This design review concerns ParB, the chromosome partitioning protein from Machinavirus.

Target sequence: MGTYREGPESTVTHRSHDYSVDALLDIAERHSLVQIPVSRIEWILNETTLDDERVKNADTDYPIIVLHEGSLYIVLDGAHRLAKAVAEGRDTIAAKILVPANLPKPVR

Starting minibinder, the first incumbent: MVERIREELEELIRNSKYKEYLIKSLKMLEKLEAHGETDSEIIDVLIAAGEMFIERNPGSPLVPAVRELIRFLRSLQ

Here is the predicted structure of the unmutated complex.
């Protein structure tokens, strides 16, 4: 799997903890690729700062990472890919779904 | 229970200087309702979105309004 990696370590914050995106990708490699309804996860885009050029250039062939926590599906990686899928009117997007037990040790 | 959430959002929108986020929350509620989400699921999403907003924008002047919305949503659980 090829991923876009620019700059120093990418992190994502979830419930006041910071997680390495590289660590999430490593864990997600062992998970099955599934199609998740965009409607279950689209809400995250209201809370995410997006760069229009990055949305335009996003490659939705690379699965996003989603955390299934209780009743919630929370995008941990791939918001620009999701935004592109929404803009294209897609009903589903390729994802790897983790549960809280799968989360790596936070970096902070 | 969705109707009570809608009414509260509409009232907050009428009475708030910072109504942009509350309008987004109302639109999110409408999308979730249209996709057949249960009342409990809608409440969970709106709380999670509000908590995420505060975490990512702690200095925003919208934070007090978002906290009030979360407090209201939690009162419905």
């Amino acid at each position: 799997m090829g991923t876009y990696r620019e700059g120093p370590e990418s992190t994502v914050t979830h419930r006041s903890h910071d997680y390495s995106v590289d660590a999430l990708l490593d864990i997600a490699e062992r998970h099955s690729l599934v199609q998740i309804p965009v409607s279950r996860i689209e809400w995250i885009l209201n809370e995410t700062t997006l760069d229009d050029e990055r949305v335009k250039n996003a490659d939705t062939d690379y699965p996003i990472i989603v955390l299934h926590e209780g009743s919630l599906y929370i995008v941990l990686d791939g918001a620009h890919r999701l935004a592109k899928a929404v803009a294209e009117g897609r009903d589903t997007i390729a994802a790897k779904i983790l549960v809280p037990a799968n989360l790596p040790k936070p970096v902070r | 229970m969705v109707e009570r959430i809608r009414e509260e959002l509409e009232e907050l929108i009428r009475n708030s200087k910072y109504k942009e986020y509350l309008i987004k929350s109302l639109k999110m509620l409408e999308k979730l309702e249209a996709h057949g989400e249960t009342d409990s699921e809608i409440i969970d999403v709106l709380i999670a979105a509000g908590e995420m907003f505060i975490e990512r924008n702690p200095g925003s002047p919208l934070v007090p309004a978002v906290r009030e919305l979360i407090r209201f949503l939690r009162s419905l659980q």

All structures and binding outcomes here are computed, not measured, so experiments could disagree with them.

### H35R/V45N

This variant changes H35 on the binder's second helix to arginine and V45 on its third helix to asparagine. It ranks far worse than the incumbent, which stays. In the incumbent, H35 rests against the target's S39, and V45 lies against the target's W43. The model settles on no reliable placement for the variant, so its new contacts cannot be read. Asparagine's polarity may suit the tryptophan poorly, but the two changes arrive together and neither can be blamed alone.

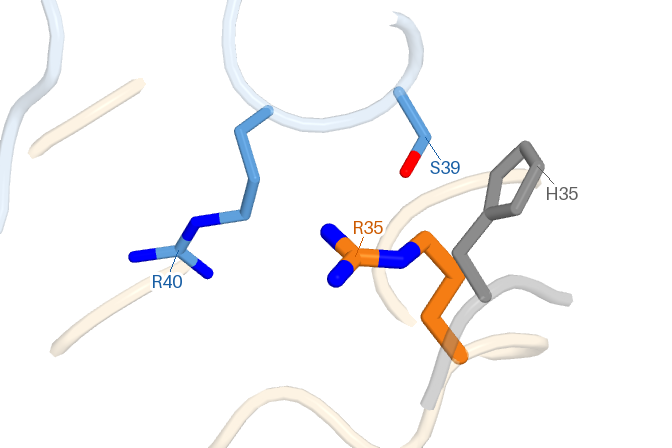
Close-up of H35R near target residues S39 and R40, with the old side chain in gray, the new one in orange and the target in blue. Only one of the repeated predictions is pictured each time, with dashes for its possible hydrogen bonds; the text goes by what most predictions agree on, which may be fewer bonds.

### V45I

Here the same helix 3 valine becomes isoleucine, with H35 left alone. The predicted effect is close to nil, and the incumbent is kept. I45 still sits against the target's W43, as V45 does. Elsewhere, the binder's M28 no longer reaches the target's N46, and E55 leaves the target's T13. Isoleucine is only slightly larger than valine and equally nonpolar, which probably explains why so little changes.

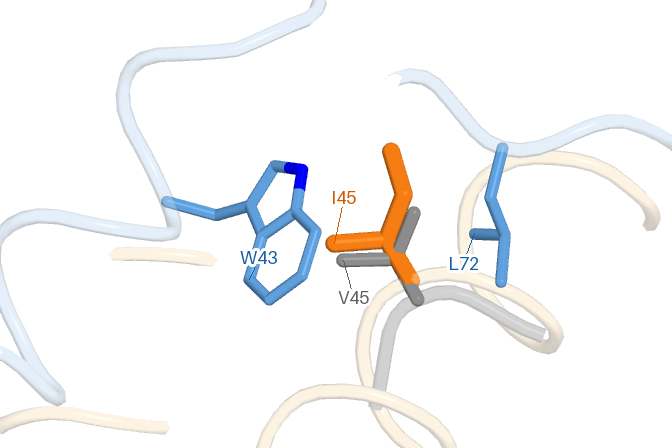
Close-up of V45I beside target residues W43 and L72.

### D44V

This variant replaces D44, near the start of helix 3, with valine. It is predicted to diminish binding, so the incumbent remains. D44 hydrogen-bonds to the target's S71; V44 gives that up and touches the target's L72 instead. The binder's E55 also loses its contact with the target's T13. The likely cost is the hydrogen bond, since valine's nonpolar side chain cannot form one.

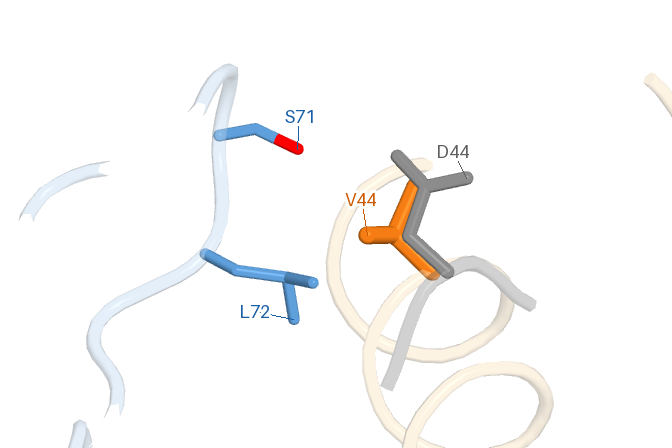
Close-up of D44V with target residues S71 and L72.

### E51Q/E55N

Two glutamates toward the far end of helix 3 change, one to glutamine and the other to asparagine. The result is a predicted loss, and the incumbent stands. E51 forms a salt bridge with the target's R15, while E55 touches the target's T13 and its side chain hydrogen-bonds to the backbone of S16. Neither replacement holds a lasting contact with the target. Both remove a negative charge, which plausibly matters most opposite R15, though the pair does not show how the loss divides.

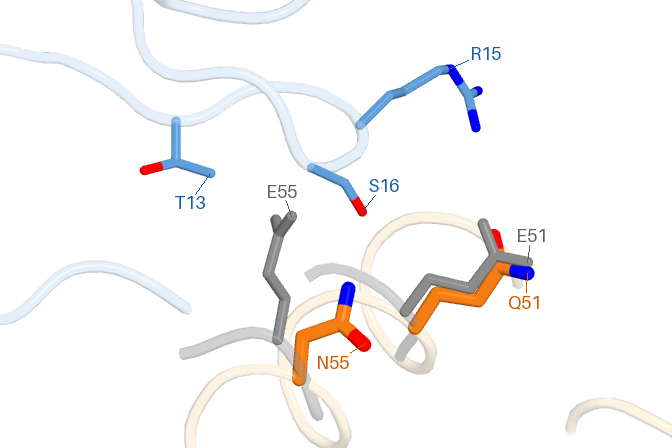
Close-up of E51Q and E55N with target residues T13, R15 and S16.

### H35K/V45M

Positions 35 and 45 change together again, this time to lysine and methionine. The variant ranks far worse, and the incumbent is retained. The starting contacts are as before: H35 against the target's S39, V45 against the target's W43. Again the model gives no dependable placement. Methionine is nonpolar like valine, so a loss of hydrophobic character does not account for this result. The contacts leave the cause open.

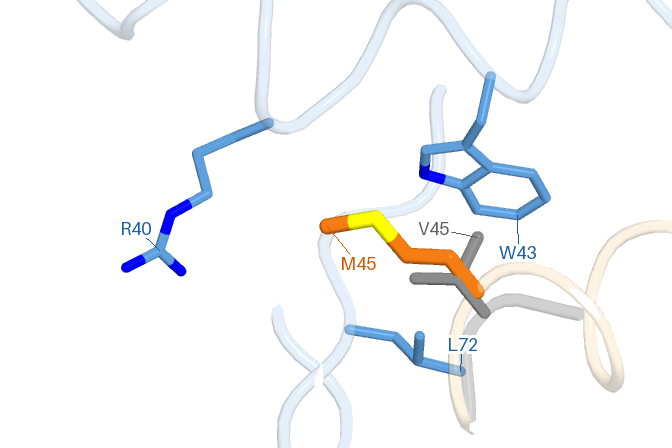
Close-up of V45M with target residues R40, W43 and L72.

### M28Y/M52W

Two methionines facing the target, one on helix 2 and one on helix 3, become tyrosine and tryptophan. This is computed to be strongly unfavorable, and the incumbent holds. M28 touches the target's W43 and N46; M52 touches W43, I44 and E47. The variant has no trustworthy placement to compare. The new rings are bulkier and more rigid than methionine, so they may not fit the space, but the pair cannot say which one does the harm.

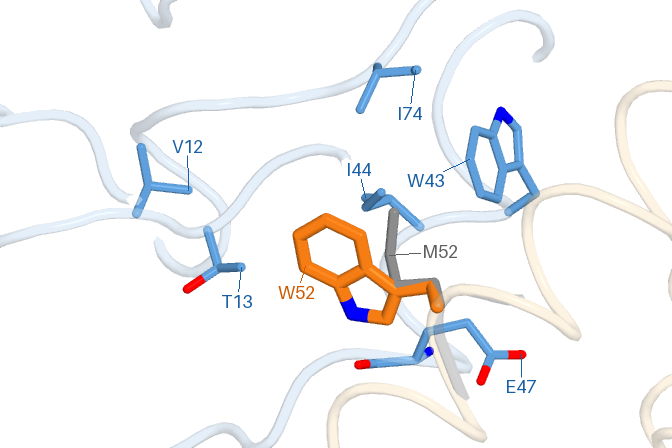
Close-up of M52W, with the variant laid onto the earlier design's pose, near target residues V12, T13, W43, I44, E47 and I74.

### E37I/R56K

E37, in the loop between helices 2 and 3, becomes isoleucine, and R56 on helix 3 becomes lysine. The variant ranks better and is the new incumbent. E37 forms a salt bridge with the target's R40, whereas I37 makes only slight contact there. K56 preserves R56's side-chain hydrogen bond to the backbone of the target's E47, and the binder's E55 exchanges its T13 contact for a hydrogen bond to the target's S16. Losing a salt bridge would not suggest a gain, so the contacts explain this only in part, and the credit stays shared.

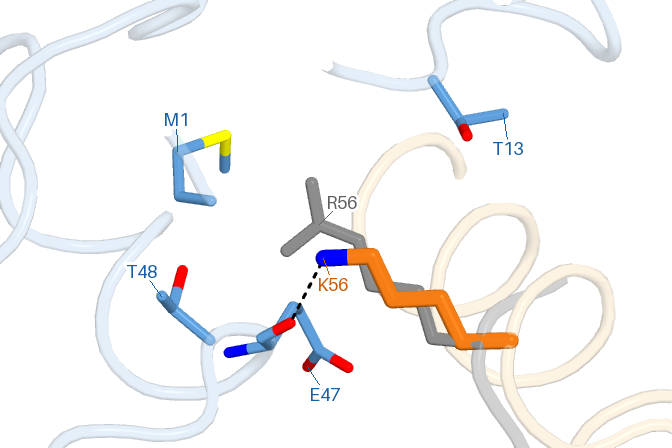
Close-up of R56K with target residues M1, T13, E47 and T48.

### K24H/M28V

On helix 2, K24 becomes histidine and M28 becomes valine. The change is a predicted loss, and the incumbent stays. K24's side chain hydrogen-bonds to the backbone of the target's N46 and also rests against that residue; H24 keeps only the second contact. V28 still meets the target's W43, as M28 does. The missing hydrogen bond is a reasonable suspect, although valine's smaller size could contribute.

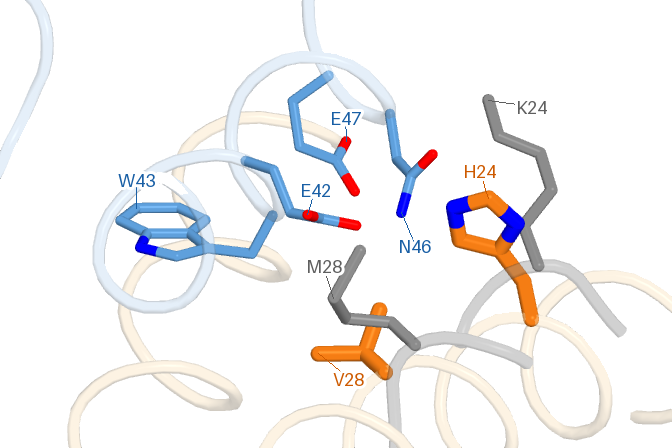
Close-up of K24H and M28V with target residues E42, W43, N46 and E47.

### E51R

The helix 3 glutamate at position 51 becomes arginine, with no other change. The variant ranks worse, leaving the incumbent in place. E51's salt bridge with the target's R15 disappears, and R51 finds no lasting partner on the target. The binder's K24 gains a salt bridge with the target's E47, but this does not make up the difference. Two positive charges facing each other should repel, which fits the result.

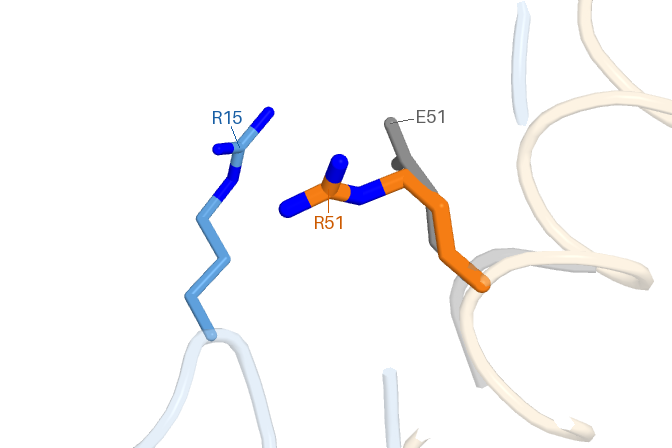
Close-up of E51R with target residue R15.

### K24Q/A48G

K24 on helix 2 becomes glutamine, and A48 on helix 3 becomes glycine. This is predicted to diminish binding greatly, and the incumbent remains. K24 holds the target's N46, partly through a side-chain hydrogen bond to its backbone, while A48 touches the target's W43 and L72. No reliable placement emerges for the variant. Glycine has no side chain to offer those nonpolar residues, a possible factor, but the two changes are not separated.

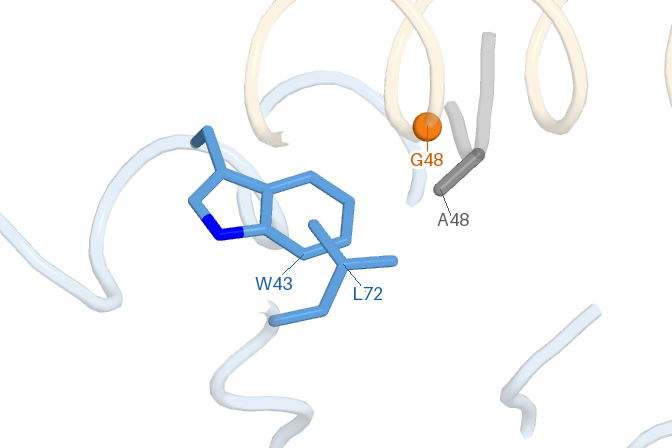
Close-up of A48G with target residues W43 and L72.

### H35D

H35 on helix 2 becomes aspartate, on its own. It is computed to be favorable and becomes the new incumbent. D35 still rests against the target's S39, but it also sits near the target's E42, which carries the same negative charge. Meanwhile the binder's K24 gains a salt bridge with the target's E47 and gives up its packing against N46. That salt bridge may help, yet it also appears in the losing E51R variant, so the gain is not fully explained.

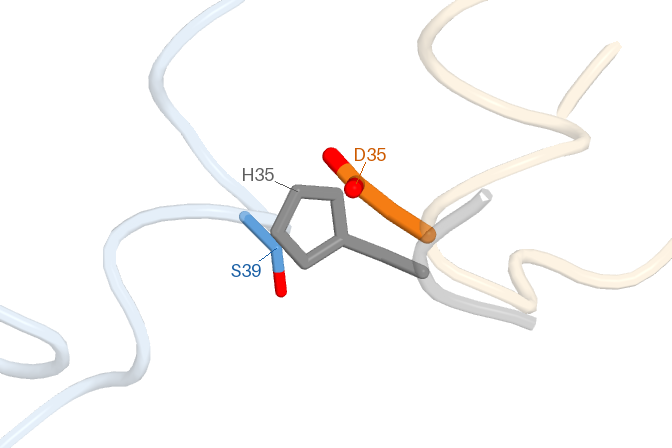
Close-up of H35D with target residue S39.

### A48F/A49G

Neighboring alanines on helix 3 change, A48 to phenylalanine and A49 to glycine. The variant ranks far worse, and the incumbent is kept. A48 touches the target's L72; F48 reaches H14, R15, W43, L72 and I74. A49 meets the target's W43 and E47, but G49 only grazes E47. The binder's K24 swaps its salt bridge with E47 for contact with N46, and M52 loses W43. The broader reach of F48 evidently does not compensate, perhaps because its bulk disturbs the neighboring contacts.

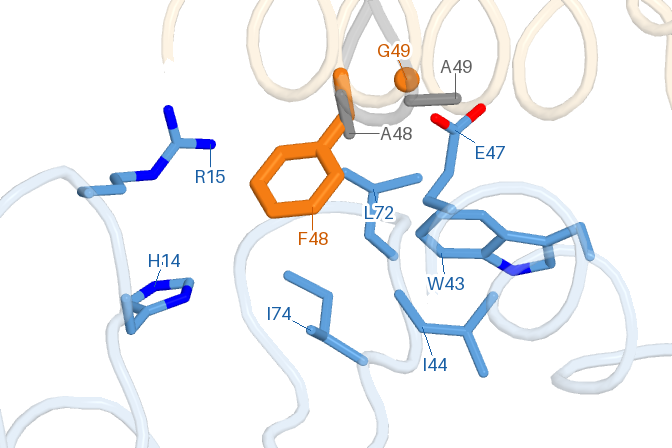
Close-up of A48F and A49G with target residues H14, R15, W43, I44, E47, L72 and I74.

### M28K/M52I

The methionines at 28 and 52 become lysine and isoleucine. The outcome is a large predicted loss, so the incumbent stays. K28 keeps M28's contacts with the target's W43 and N46 and adds a salt bridge with E47. I52 keeps W43 and E47 but loses I44. The binder's K24 loses both its hydrogen bond to the backbone of N46 and its salt bridge with E47. Perhaps the two lysines compete for the same glutamate.

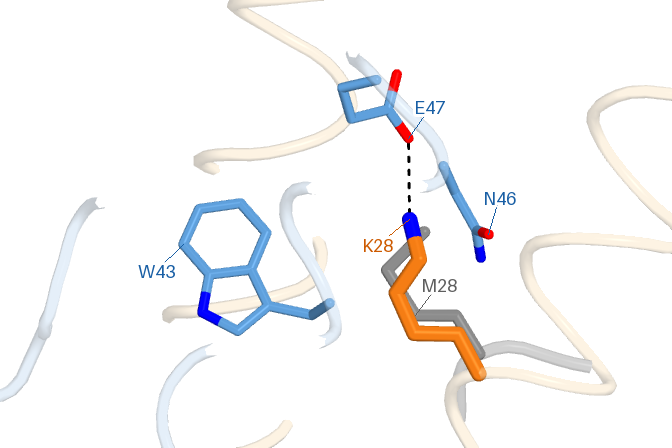
Close-up of M28K with target residues W43, N46 and E47.

### A48L/A65S

A48 on helix 3 becomes leucine, and A65 on helix 4 becomes serine. This variant is predicted to boost binding and becomes the new incumbent. A48 touches the target's L72, while L48 reaches W43, L72 and I74. Position 65 has no lasting target contact before or after. The binder's E41 gains contact with the target's S71 and E55 with S16, while M52 loses E47. Leucine's larger nonpolar side chain is the likelier source of the gain, though A65S is not tested apart.

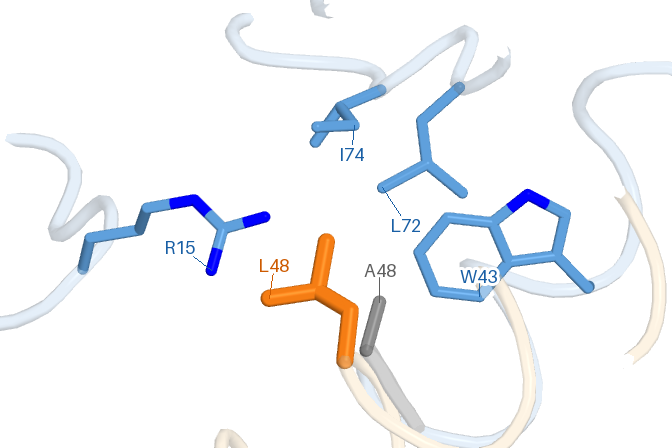
Close-up of A48L with target residues R15, W43, L72 and I74.

### A49G

A49 on helix 3 becomes glycine, this time alone. The variant ranks worse, and the incumbent stands. A49 sits against the target's W43 and E47; G49 has only a faint contact with E47. The binder's K24 trades its salt bridge with E47 for contact with N46, and M52 trades W43 for E47. Even alanine's small methyl group appears useful here.

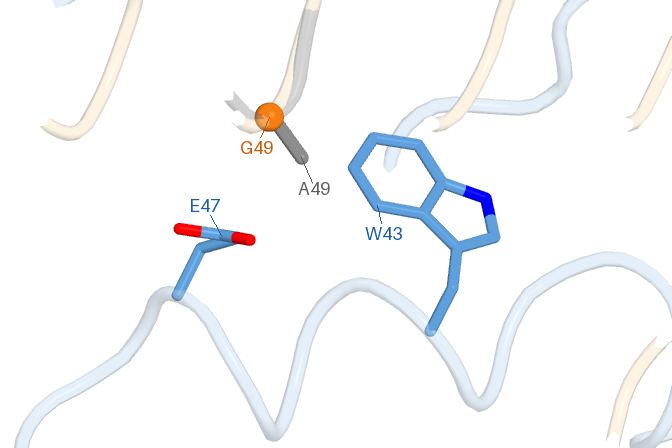
Close-up of A49G with target residues W43 and E47.

### E41Q/K56L

Two charged helix 3 residues change, E41 to glutamine and K56 to leucine. Binding is predicted to fall sharply, and the incumbent is retained. E41 forms a salt bridge with the target's R40 and touches S71; Q41 makes only weak contact with R40, S71 and L72. K56's side-chain hydrogen bond to the backbone of the target's E47 is lost, and the binder's Y21 no longer packs against E47. Neither new side chain carries a charge, which fits the loss without dividing it.

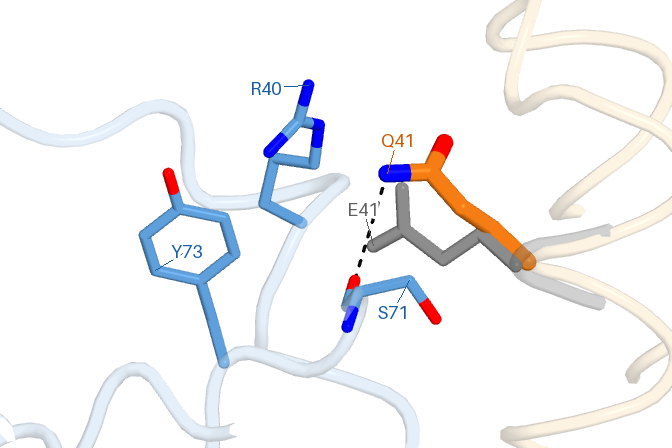
Close-up of E41Q with target residues R40, S71 and Y73.

### M28F/L48D

M28 on helix 2 becomes phenylalanine, and L48 on helix 3 becomes aspartate. The variant ranks far worse, and the incumbent keeps its place. F28 exchanges the target's N46 for W43. D48 hydrogen-bonds to S71 and keeps L72, but abandons the target's W43 and I74. The whole pose shifts, and both of Y21's contacts with the target's E47 vanish, as does K24's salt bridge there. A charged side chain is probably a poor match for the nonpolar surface L48 covers.

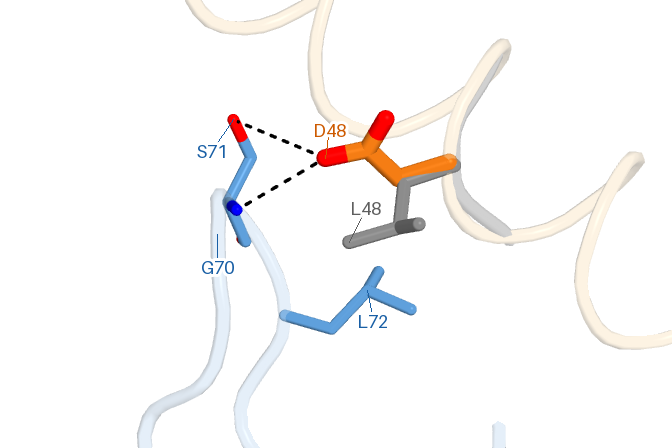
Close-up of L48D, with the old binder laid onto the new pose, near target residues G70, S71 and L72.

### The best design

The overall best is the A48L/A65S variant, which also carries E37I/R56K and H35D. It ranks far better than the starting design in the predictions.

Final sequence: MVERIREELEELIRNSKYKEYLIKSLKMLEKLEADGITDSEIIDVLILAGEMFIEKNPGSPLVPSVRELIRFLRSLQ

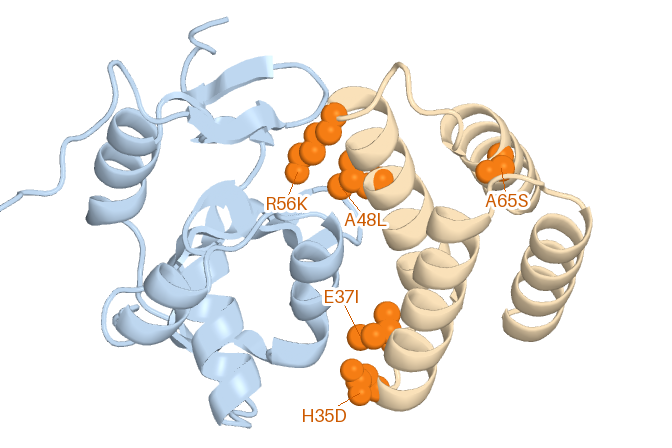
The whole final complex, with the target in pale blue, the binder in pale orange and the side chains that differ from the start as orange spheres.

### What this target wants

The predictions favor a nonpolar strip on binder helix 3 set against the target's W43, L72 and I74. At 48, leucine looks best; glycine, phenylalanine and aspartate all appear in losing pairs. Position 45 accepts valine or isoleucine, and 49 should keep alanine, since glycine loses even alone. Methionine is the safer choice at 28 and 52, though every alternative there was tried in a pair.

Around that strip, charge and polarity matter. Position 51 favors glutamate opposite the target's R15, and 44 favors aspartate near S71. Glutamate at 41 and 55 and lysine at 24 also look worth keeping, with less certainty because their replacements came in pairs. At 56, arginine or lysine can hold the backbone of E47; leucine does not.

Aspartate at 35 is favored over histidine for reasons the contacts leave unclear. Isoleucine at 37 is supported only alongside R56K. Above all, avoid positive charge facing R15, and do not judge a change by its number of new contacts: F48 gains several and its variant still loses.